Antibody side chains at a helical surface of MntR

The site on the bacterial transcriptional regulator MntR poses a problem of mixed chemistry. Its helices place hydrophobic and aromatic side chains among lysines and glutamates, so an antibody Fv must cover nonpolar surface while accommodating charges of both signs.

Target sequence: MNLSKSFEDYLETIYLIKKLNGVVRVKNVAKDLDVSMPSVTGAVKKLAGIDLVIYEKYGLIKLTKKGEKLAKEVYKKHEALFVFLTKFLGVTKEVALKEACAIEHDISDSTLKKLKKFIARR

Starting Fv: VH: QVQLVQSGAEVKKPGESLKISCKGSGYTFTSFKIGWVRQKPGKGLEWVGIINPRDSKARYSPSFQGLVTFSADKSSSTAYLQWSSLQASDTAIYYCARVQSDGASEYFDVWGQGTTVTVSS VL: QSVLTQPPSASGTPGQRVTISCSGGSSDDDYFEVNWYQQLPATAPKLLIYNNDKRPSGVSDRFSGSKSGTSASLAISGLQSVDEADYFCAADFYKMGVFLFGGGTKLTVL

Computed backbone of the complex, before any changes:
């Protein structure tokens, strides 16, 4: 399933907040992404329409099984790129977090697998 | 020589405010983040949070979010930890530490001597 | 769900090799590297090991670190009475924005 860069960021952010706090609300996502709460609600409703999240009363957001799987895939792409940029290229942690996020949406699964193999040989 | 020197021990009552300091010397203060770590009597180490003195941006441990405030003064090379209303449960030693970043992780390479905060009625 | 688990105590006799374990737990296998801190009685912590196995300048080569998967270990060879201290593992888990300490291990030199 191919998602827009924006929707992948929302899905990953929901996943991260769930990992930290267990509970995900519109206000938490809005703060973390530095966007308005109406923008979050709009994105969450679209993600719910494709069975990736469940939007409940009082701004509560939950991941479906499908949504969690896809969110974890996006998260793991970012992690692999981060490890490559920091450990192998010497990019600072702050820059690598930002650049890994930018790259992850445009890198193919096949390229990422080759990158992971390169990292593993070293 | 890189050093972090913290302000002296404090004895306070519940509800009082407090601001403790951590002065860095022997290095470029704005090039490294400062972390804060709490240790309650007889207990282990707990991460309180981190501040970047360059831009004053802070990250707080979830357990401390909203309970403390970090600040930094570039001109005096000093970081601060502040409570608006102390509780007895805040009784602890508070360490500051310089954050080193190498590769994929951050860690605390130089520590202050600690500031003992006692909050009792 | 991230946690670092250490045994609460360990012991050894002078000259022995002692290991202290640190198990990282995350359902998602989050990437992390382990750091180790020594806290001698009534003193501030001191960095012993960073990035799993690296020693800062001034730390004795009697201290070594290792990590395999989510399990990390600090080894102290040629144990000395001055090694009696609390030892903490720590990590900053990738992209979670938090630092964690293990519960600490009190090492007794018998």
């Amino acid at each position: 399933m191919n998602l827009s860069k924006s929707f992948e960021d929302y899905l990953e952010t929901i996943y991260l907040i769930k990992k930290l706090n267990g509970v995900v609300r519109v206000k938490n996502v809005a703060k973390d992404l530095d966007v308005s709460m109406p923008s979050v609600t709009g994105a969450v409703k679209k993600l719910a329409g494709i069975d990736l999240v469940i939007y409940e009363k009082y701004g509560l957001i939950k991941l479906t099984k499908k949504g969690e799987k896809l969110a974890k895939e996006v998260y793991k792409k970012h992690e692999a790129l981060f490890v490559f940029l920091t450990k192998f290229l010497g990019v600072t942690k702050e820059v690598a977090l930002k650049e890994a996020c930018a790259i992850e949406h445009d890198i193919s699964d096949s390229t990422l697998k080759k990158l992971k193999k390169f990292i593993a040989r070293r | 020589q890189v050093q972090l020197v913290q302000s002296g021990a404090e004895v306070k009552k519940p509800g009082e405010s407090l601001k403790i300091s951590c002065k860095g010397s022997g290095y470029t203060f704005t090039s490294f983040k400062i972390g804060w770590v709490r240790q309650k009597p007889g207990k282990g180490l707990e991460w309180v949070g981190i501040i970047n003195p360059r831009d004053s941006k802070a990250r707080y441990s979830p357990s401390f979010q909203g309970l403390v405030t970090f600040s930094a003064d570039k001109s005096s090379s000093t970081a601060y930890l502040q409570w608006s209303s102390l509780q007895a449960s805040d009784t602890a030693i508070y360490y500051c530490a310089r954050v080193q970043s190498d590769g994929a992780s951050e860690y605390f390479d130089v520590w202050g001597q600690g500031t003992t905060v006692t909050v009792s009625s | 769900q991230s946690v670092l688990t250490q045994p609460p105590s360990a012991s050894g006799t002078p000259g022995q090799r002692v290991t202290i374990s640190c198990s990282g737990g995350s359902s998602d296998d989050d990437y992390f590297e382990v750091n180790w801190y020594q806290q001698l009685p009534a003193t501030a912590p001191k960095l012993l090991i960073y990035n799993n196995d690296k020693r800062p300048s001034g730390v004795s080569d009697r201290f070594s670190g290792s990590k395999s998967g989510t399990s990390a270990s600090l080894a102290i060879s040629g144990l000395q009475s001055v090694d009696e201290a609390d030892y903490f593992c720590a990590a900053d888990f990738y992209k979670m924005g938090v630092f964690l300490f293990g519960g600490g291990t009190k090492l007794t030199v018998l």

Structures and outcomes here are computed rather than measured, with each effect judged by comparing predicted interfaces. Numbering is sequential along each chain. Every variant is built on, and compared with, the best design so far, called the reference.

At the start, light-chain CDR-L3 spans the target's L16, L20, Y75, H78 and F82, while acidic CDR-L1 residues pair with its K19 and K87. Heavy-chain CDR-H3 reaches target F82 and K93.

1. Light-chain M96L, in CDR-L3, leaves the ranking essentially unchanged. Methionine lies against target K19 and L20, whereas the shorter, branched leucine keeps only K19. The lost hydrophobic contact seems to matter little in this setting, and the starting design remains the reference.

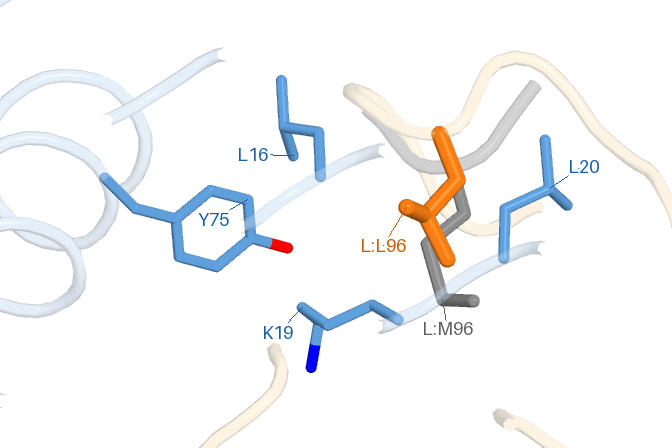
Light-chain M96L near target L16, K19, L20 and Y75, with the old side chain gray, the new one orange and target residues blue. The close-ups each come from a single predicted structure, whose polar contacts are dashed; the text goes by what most predictions agree on, which may be fewer bonds.

2. Heavy-chain N52D, in CDR-H2, is predicted to be harmless. Asparagine has no steady contact, while aspartate brings a negative charge near target E94. Light-chain Y94 also loses its backbone hydrogen bond to target Y75. Neither apparent drawback tells on the ranking, but the change is not kept.

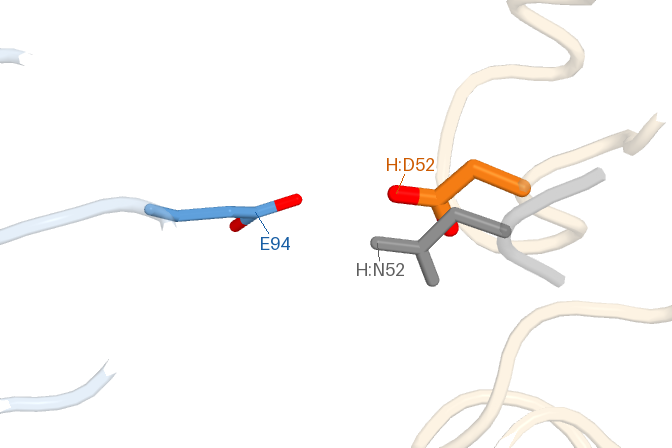
Heavy-chain N52D beside target E94.

3. With light-chain D30E, in CDR-L1, the Fv is predicted to bind more weakly. Aspartate forms a salt bridge with target K19 and both hydrogen-bonds to and rests against Y75, despite the like charge of nearby E79. An extra methylene may upset this arrangement, but the variant's pose is too uncertain to tell. Aspartate stays.

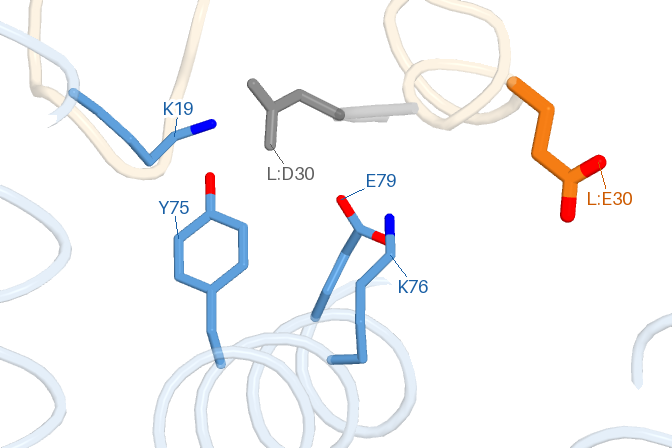
Light-chain D30E laid onto the earlier design's pose, with target K19, Y75, K76 and E79.

4. The CDR-L3 pair, light-chain Y94H/G97Q, ranks higher and becomes the reference. Tyrosine spreads across target Y75, H78, E79, F82 and L97. The smaller histidine keeps F82 and hydrogen-bonds to E79, while glutamine reaches target L97, where glycine made no steady contact. Light-chain K95 gains target Y75 and C101, and heavy-chain A104 moves from target F82 to K87. Sharing the surface among several side chains may improve the fit, though neither change can be credited alone.

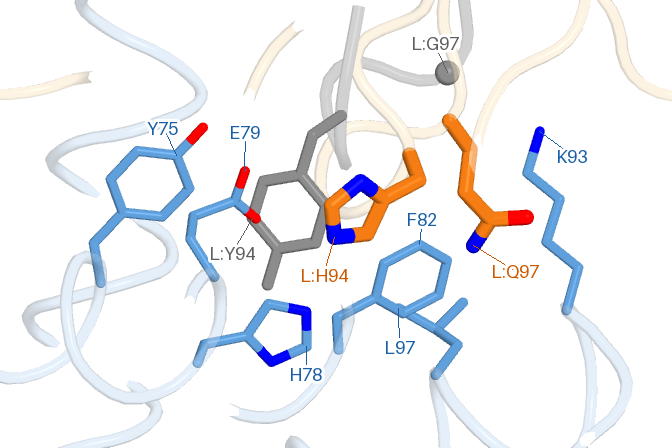
Light-chain Y94H/G97Q among target Y75, H78, E79, F82 and L97.

5. On this new background, light-chain M96L makes no appreciable difference. Methionine now touches target L16, and leucine touches both L16 and L20. Light-chain D28 also picks up target Y15 and Y75. The added contacts bring no predicted advantage, so methionine is retained.

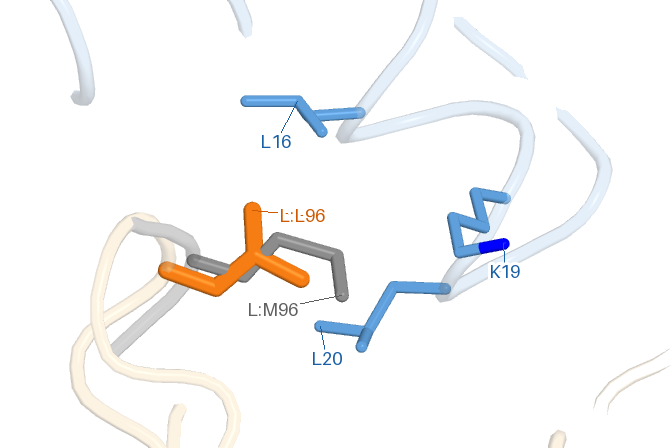
Light-chain M96L with target L16, K19 and L20.

6. Heavy-chain G103T/E106M, in CDR-H3, ranks level with the reference and is set aside. Threonine settles against target T86 and G90, where glycine only grazed the surface. Methionine gives up glutamate's salt bridge with target K93 and scarcely reaches that lysine. A gain in packing may offset the lost ion pair, or both may be minor.

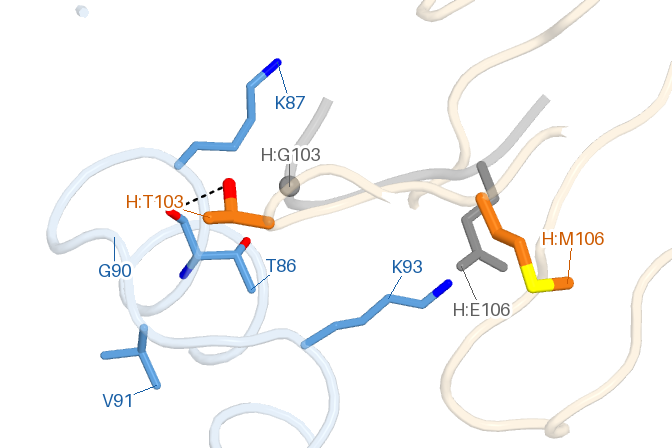
Heavy-chain G103T/E106M near target T86, K87, G90 and K93.

7. Light-chain K95R, in CDR-L3, is predicted to bind more tightly and is carried forward. Both side chains lie along target L16, Y75, H78 and C101 and pair with E12, although only lysine also pairs with E104. Arginine's flat guanidinium group may better suit a pocket that is both aromatic and acidic. Elsewhere, light-chain D29 gains a salt bridge with target K76, and light-chain Y31 trades target E79 for F82.

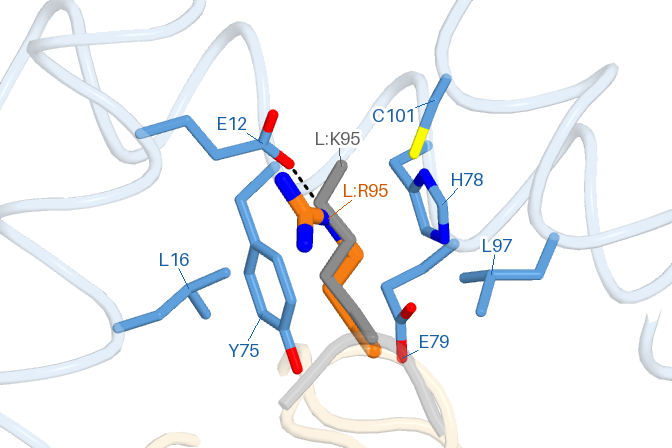
Light-chain K95R with target E12, L16, Y75, H78 and C101.

8. Light-chain D29L, in CDR-L1, is superior by the score and gives the next reference. Aspartate's salt bridge with target K76 disappears, and leucine finds no steady partner. The pose shifts: light-chain D30 leaves target K19 and Y75, while light-chain Y31, F93 and M96 gain target E79, L16 and L20, respectively. The benefit therefore seems indirect, perhaps because removing a charge from this acidic loop lets CDR-L3 settle onto the target's leucines.

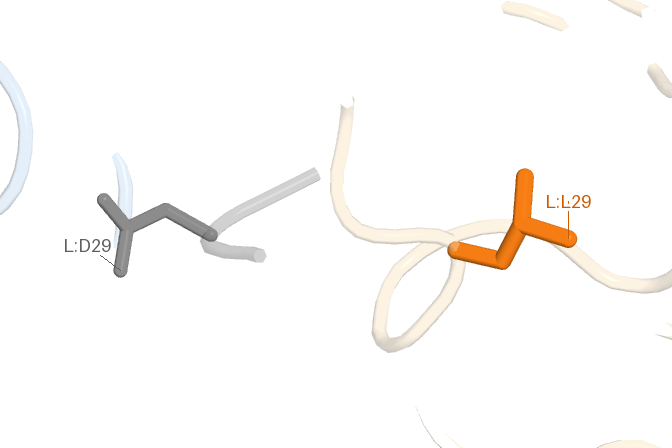
Light-chain D29L, with the old binder laid onto the new pose and no target residue close enough to draw.

9. Light-chain L29D/M96L ranks far lower and is discarded. The restored aspartate forms a salt bridge with target K19, and leucine at 96 keeps methionine's contacts with target L16 and L20. These contacts do not explain the drop. Reversing the previous change plausibly contributes, but the pair does not separate the two effects.

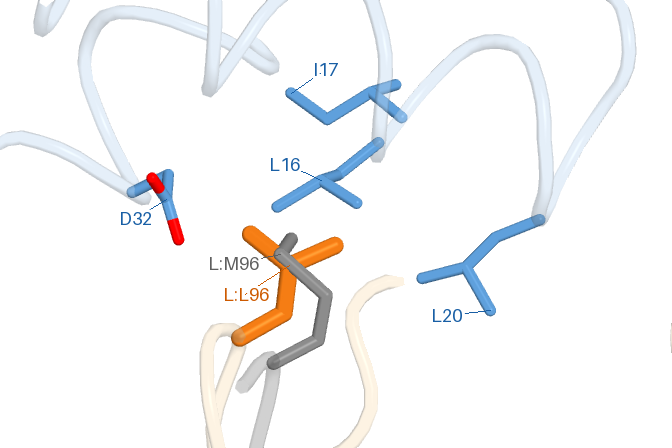
Light-chain M96L near target L16, I17, L20 and D32.

10. For light-chain D92E/M96L, both in CDR-L3, the prediction is much weaker binding, and the reference stands. Glutamate preserves aspartate's salt bridge with target K93, while leucine keeps target L16 but exchanges L20 for I17. Target K87 loses its salt bridge with heavy-chain D102 and gains one with light-chain E33. Two conservative changes thus appear to disturb the interface beyond their own positions.

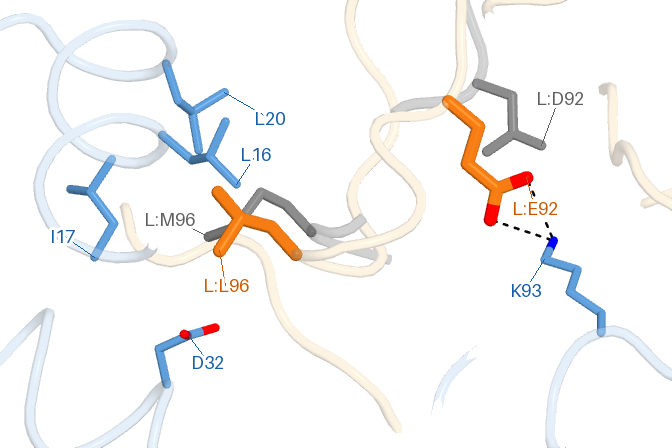
Light-chain D92E/M96L with target L16, I17, L20, D32 and K93.

11. Taken alone, light-chain D92E is predicted to be harmful, though less so than the pair. Glutamate keeps the salt bridge to target K93 and adds packing against it. However, light-chain H94 loses its hydrogen bond to target E79, and target K87 again switches from heavy-chain D102 to light-chain E33. The shorter aspartate, which stays, may hold the loops at a better spacing.

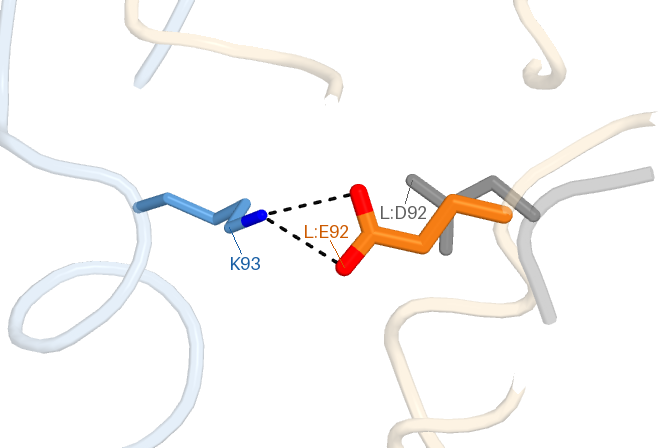
Light-chain D92E beside target K93.

12. Light-chain F93M, in CDR-L3, is inferior by the score and is dropped. Methionine meets the same target residues as phenylalanine, L16 and L20, and light-chain Y31 gains target A80 and K116. No lost contact accounts for the result, but a rigid ring may cover the two leucines better than a flexible chain does.

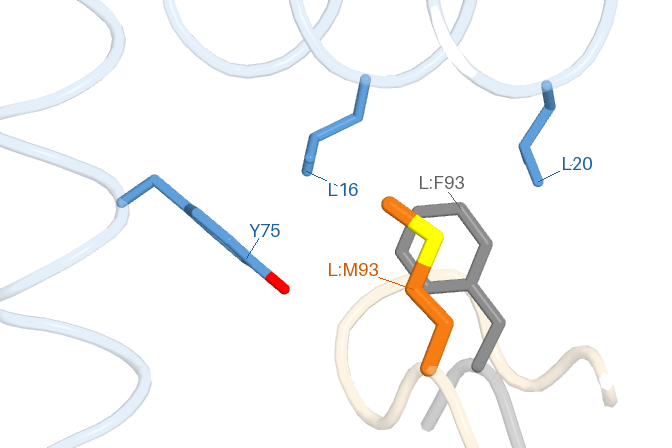
Light-chain F93M with target L16, L20 and Y75.

13. Heavy-chain R54K, in CDR-H2, has no clear effect on predicted binding. Neither residue contacts the target steadily, which probably explains the tolerance. The salt bridge between light-chain E33 and target K87 appears again without evident benefit, and the reference is unchanged.

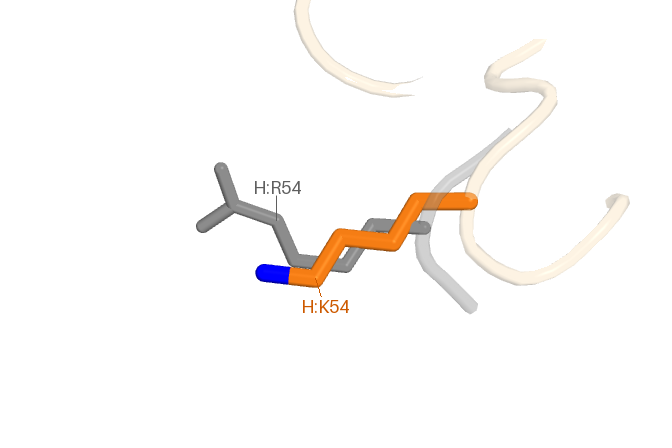
Heavy-chain R54K, with no target residue close enough to draw.

14. Heavy-chain G103T with light-chain L29D ranks lower and is not adopted. Threonine makes fuller contact with target T86, and aspartate lies against target Y75 and K76. The pose shifts, restoring the salt bridge from light-chain D30 to target K19 but pulling light-chain F93 off target L16 and heavy-chain D102 out of its pairing with target K87. This partly reverses the rearrangement of variant 8 and casts suspicion on the aspartate, although threonine may contribute.

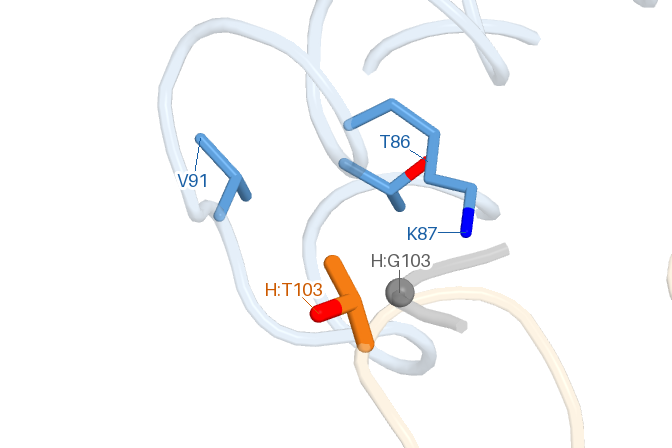
Heavy-chain G103T near target T86, K87 and V91.

15. Light-chain M96L, alone on the current reference, is predicted to bind more weakly, so methionine stays. Both residues touch target L16 and L20, and heavy-chain Q65 gains a hydrogen bond to target K31, leaving no obvious cause for the loss. Since this change is neutral in variants 1 and 5, methionine's flexibility may matter only in the pose adopted since variant 8.

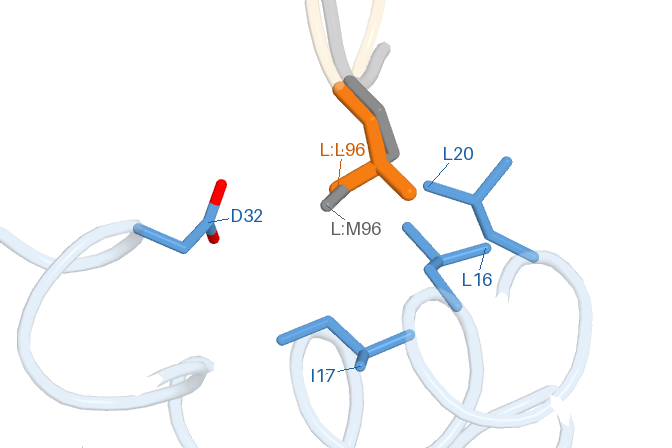
Light-chain M96L with target L16, I17, L20 and D32.

16. Light-chain L100K, in CDR-L3, falls far lower in the ranking and is not kept. Leucine only brushes target L20, whereas lysine lies against it, and light-chain F93 loses target L16. A charge beside this hydrophobic patch is probably costly to shield from water and may disturb the loop's packing.

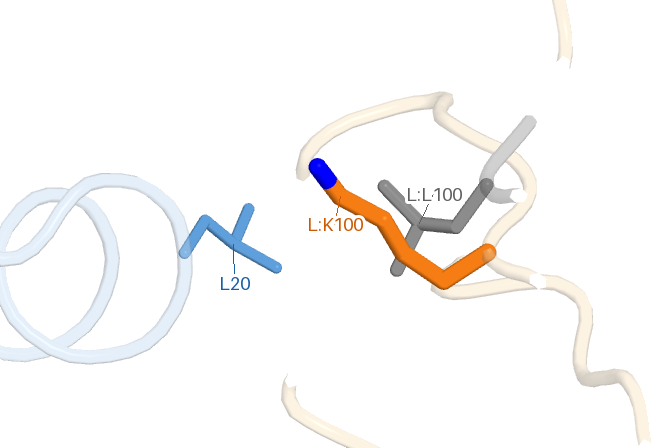
Light-chain L100K beside target L20.

The best design overall is variant 8, which carries light-chain D29L/Y94H/K95R/G97Q. It ranks far higher than the start, and its interface is predicted with confidence.

Final Fv: VH: QVQLVQSGAEVKKPGESLKISCKGSGYTFTSFKIGWVRQKPGKGLEWVGIINPRDSKARYSPSFQGLVTFSADKSSSTAYLQWSSLQASDTAIYYCARVQSDGASEYFDVWGQGTTVTVSS VL: QSVLTQPPSASGTPGQRVTISCSGGSSDLDYFEVNWYQQLPATAPKLLIYNNDKRPSGVSDRFSGSKSGTSASLAISGLQSVDEADYFCAADFHRMQVFLFGGGTKLTVL

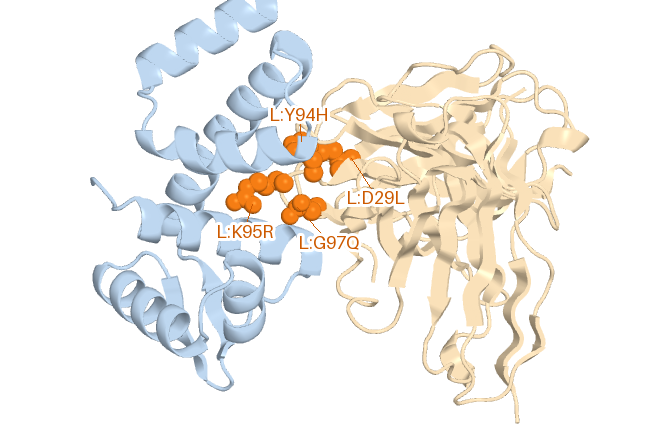
The whole final complex, with the target pale blue, the binder pale orange and side chains that differ from the start as orange spheres.

The predictions favor an interface carried mainly by CDR-L3. Target L16 and L20 call for nonpolar cover, supplied by light-chain F93, M96 and V98, with phenylalanine preferred to methionine at 93 and, in the final pose, methionine to leucine at 96. Arginine at light-chain 95 suits target E12 and the surface formed by Y75, H78 and C101. Light-chain H94 and Q97, favored as a pair, give target E79 a hydrogen-bond partner and cover target F82 and L97. Acidic residues meet the target's lysines: heavy-chain D102 at K87, and light-chain D92 and heavy-chain E106 at K93, although E106 is replaced without net cost in one paired variant.

The predictions argue against lengthening the aspartate at light-chain 92 or, at least in the starting pose, at 30. They also disfavor lysine at light-chain 100 and prefer leucine to aspartate at light-chain 29. Extra salt bridges to target K19 or K87 are no reliable sign of a better design, and are best not pursued at the expense of packing over target L16 and L20.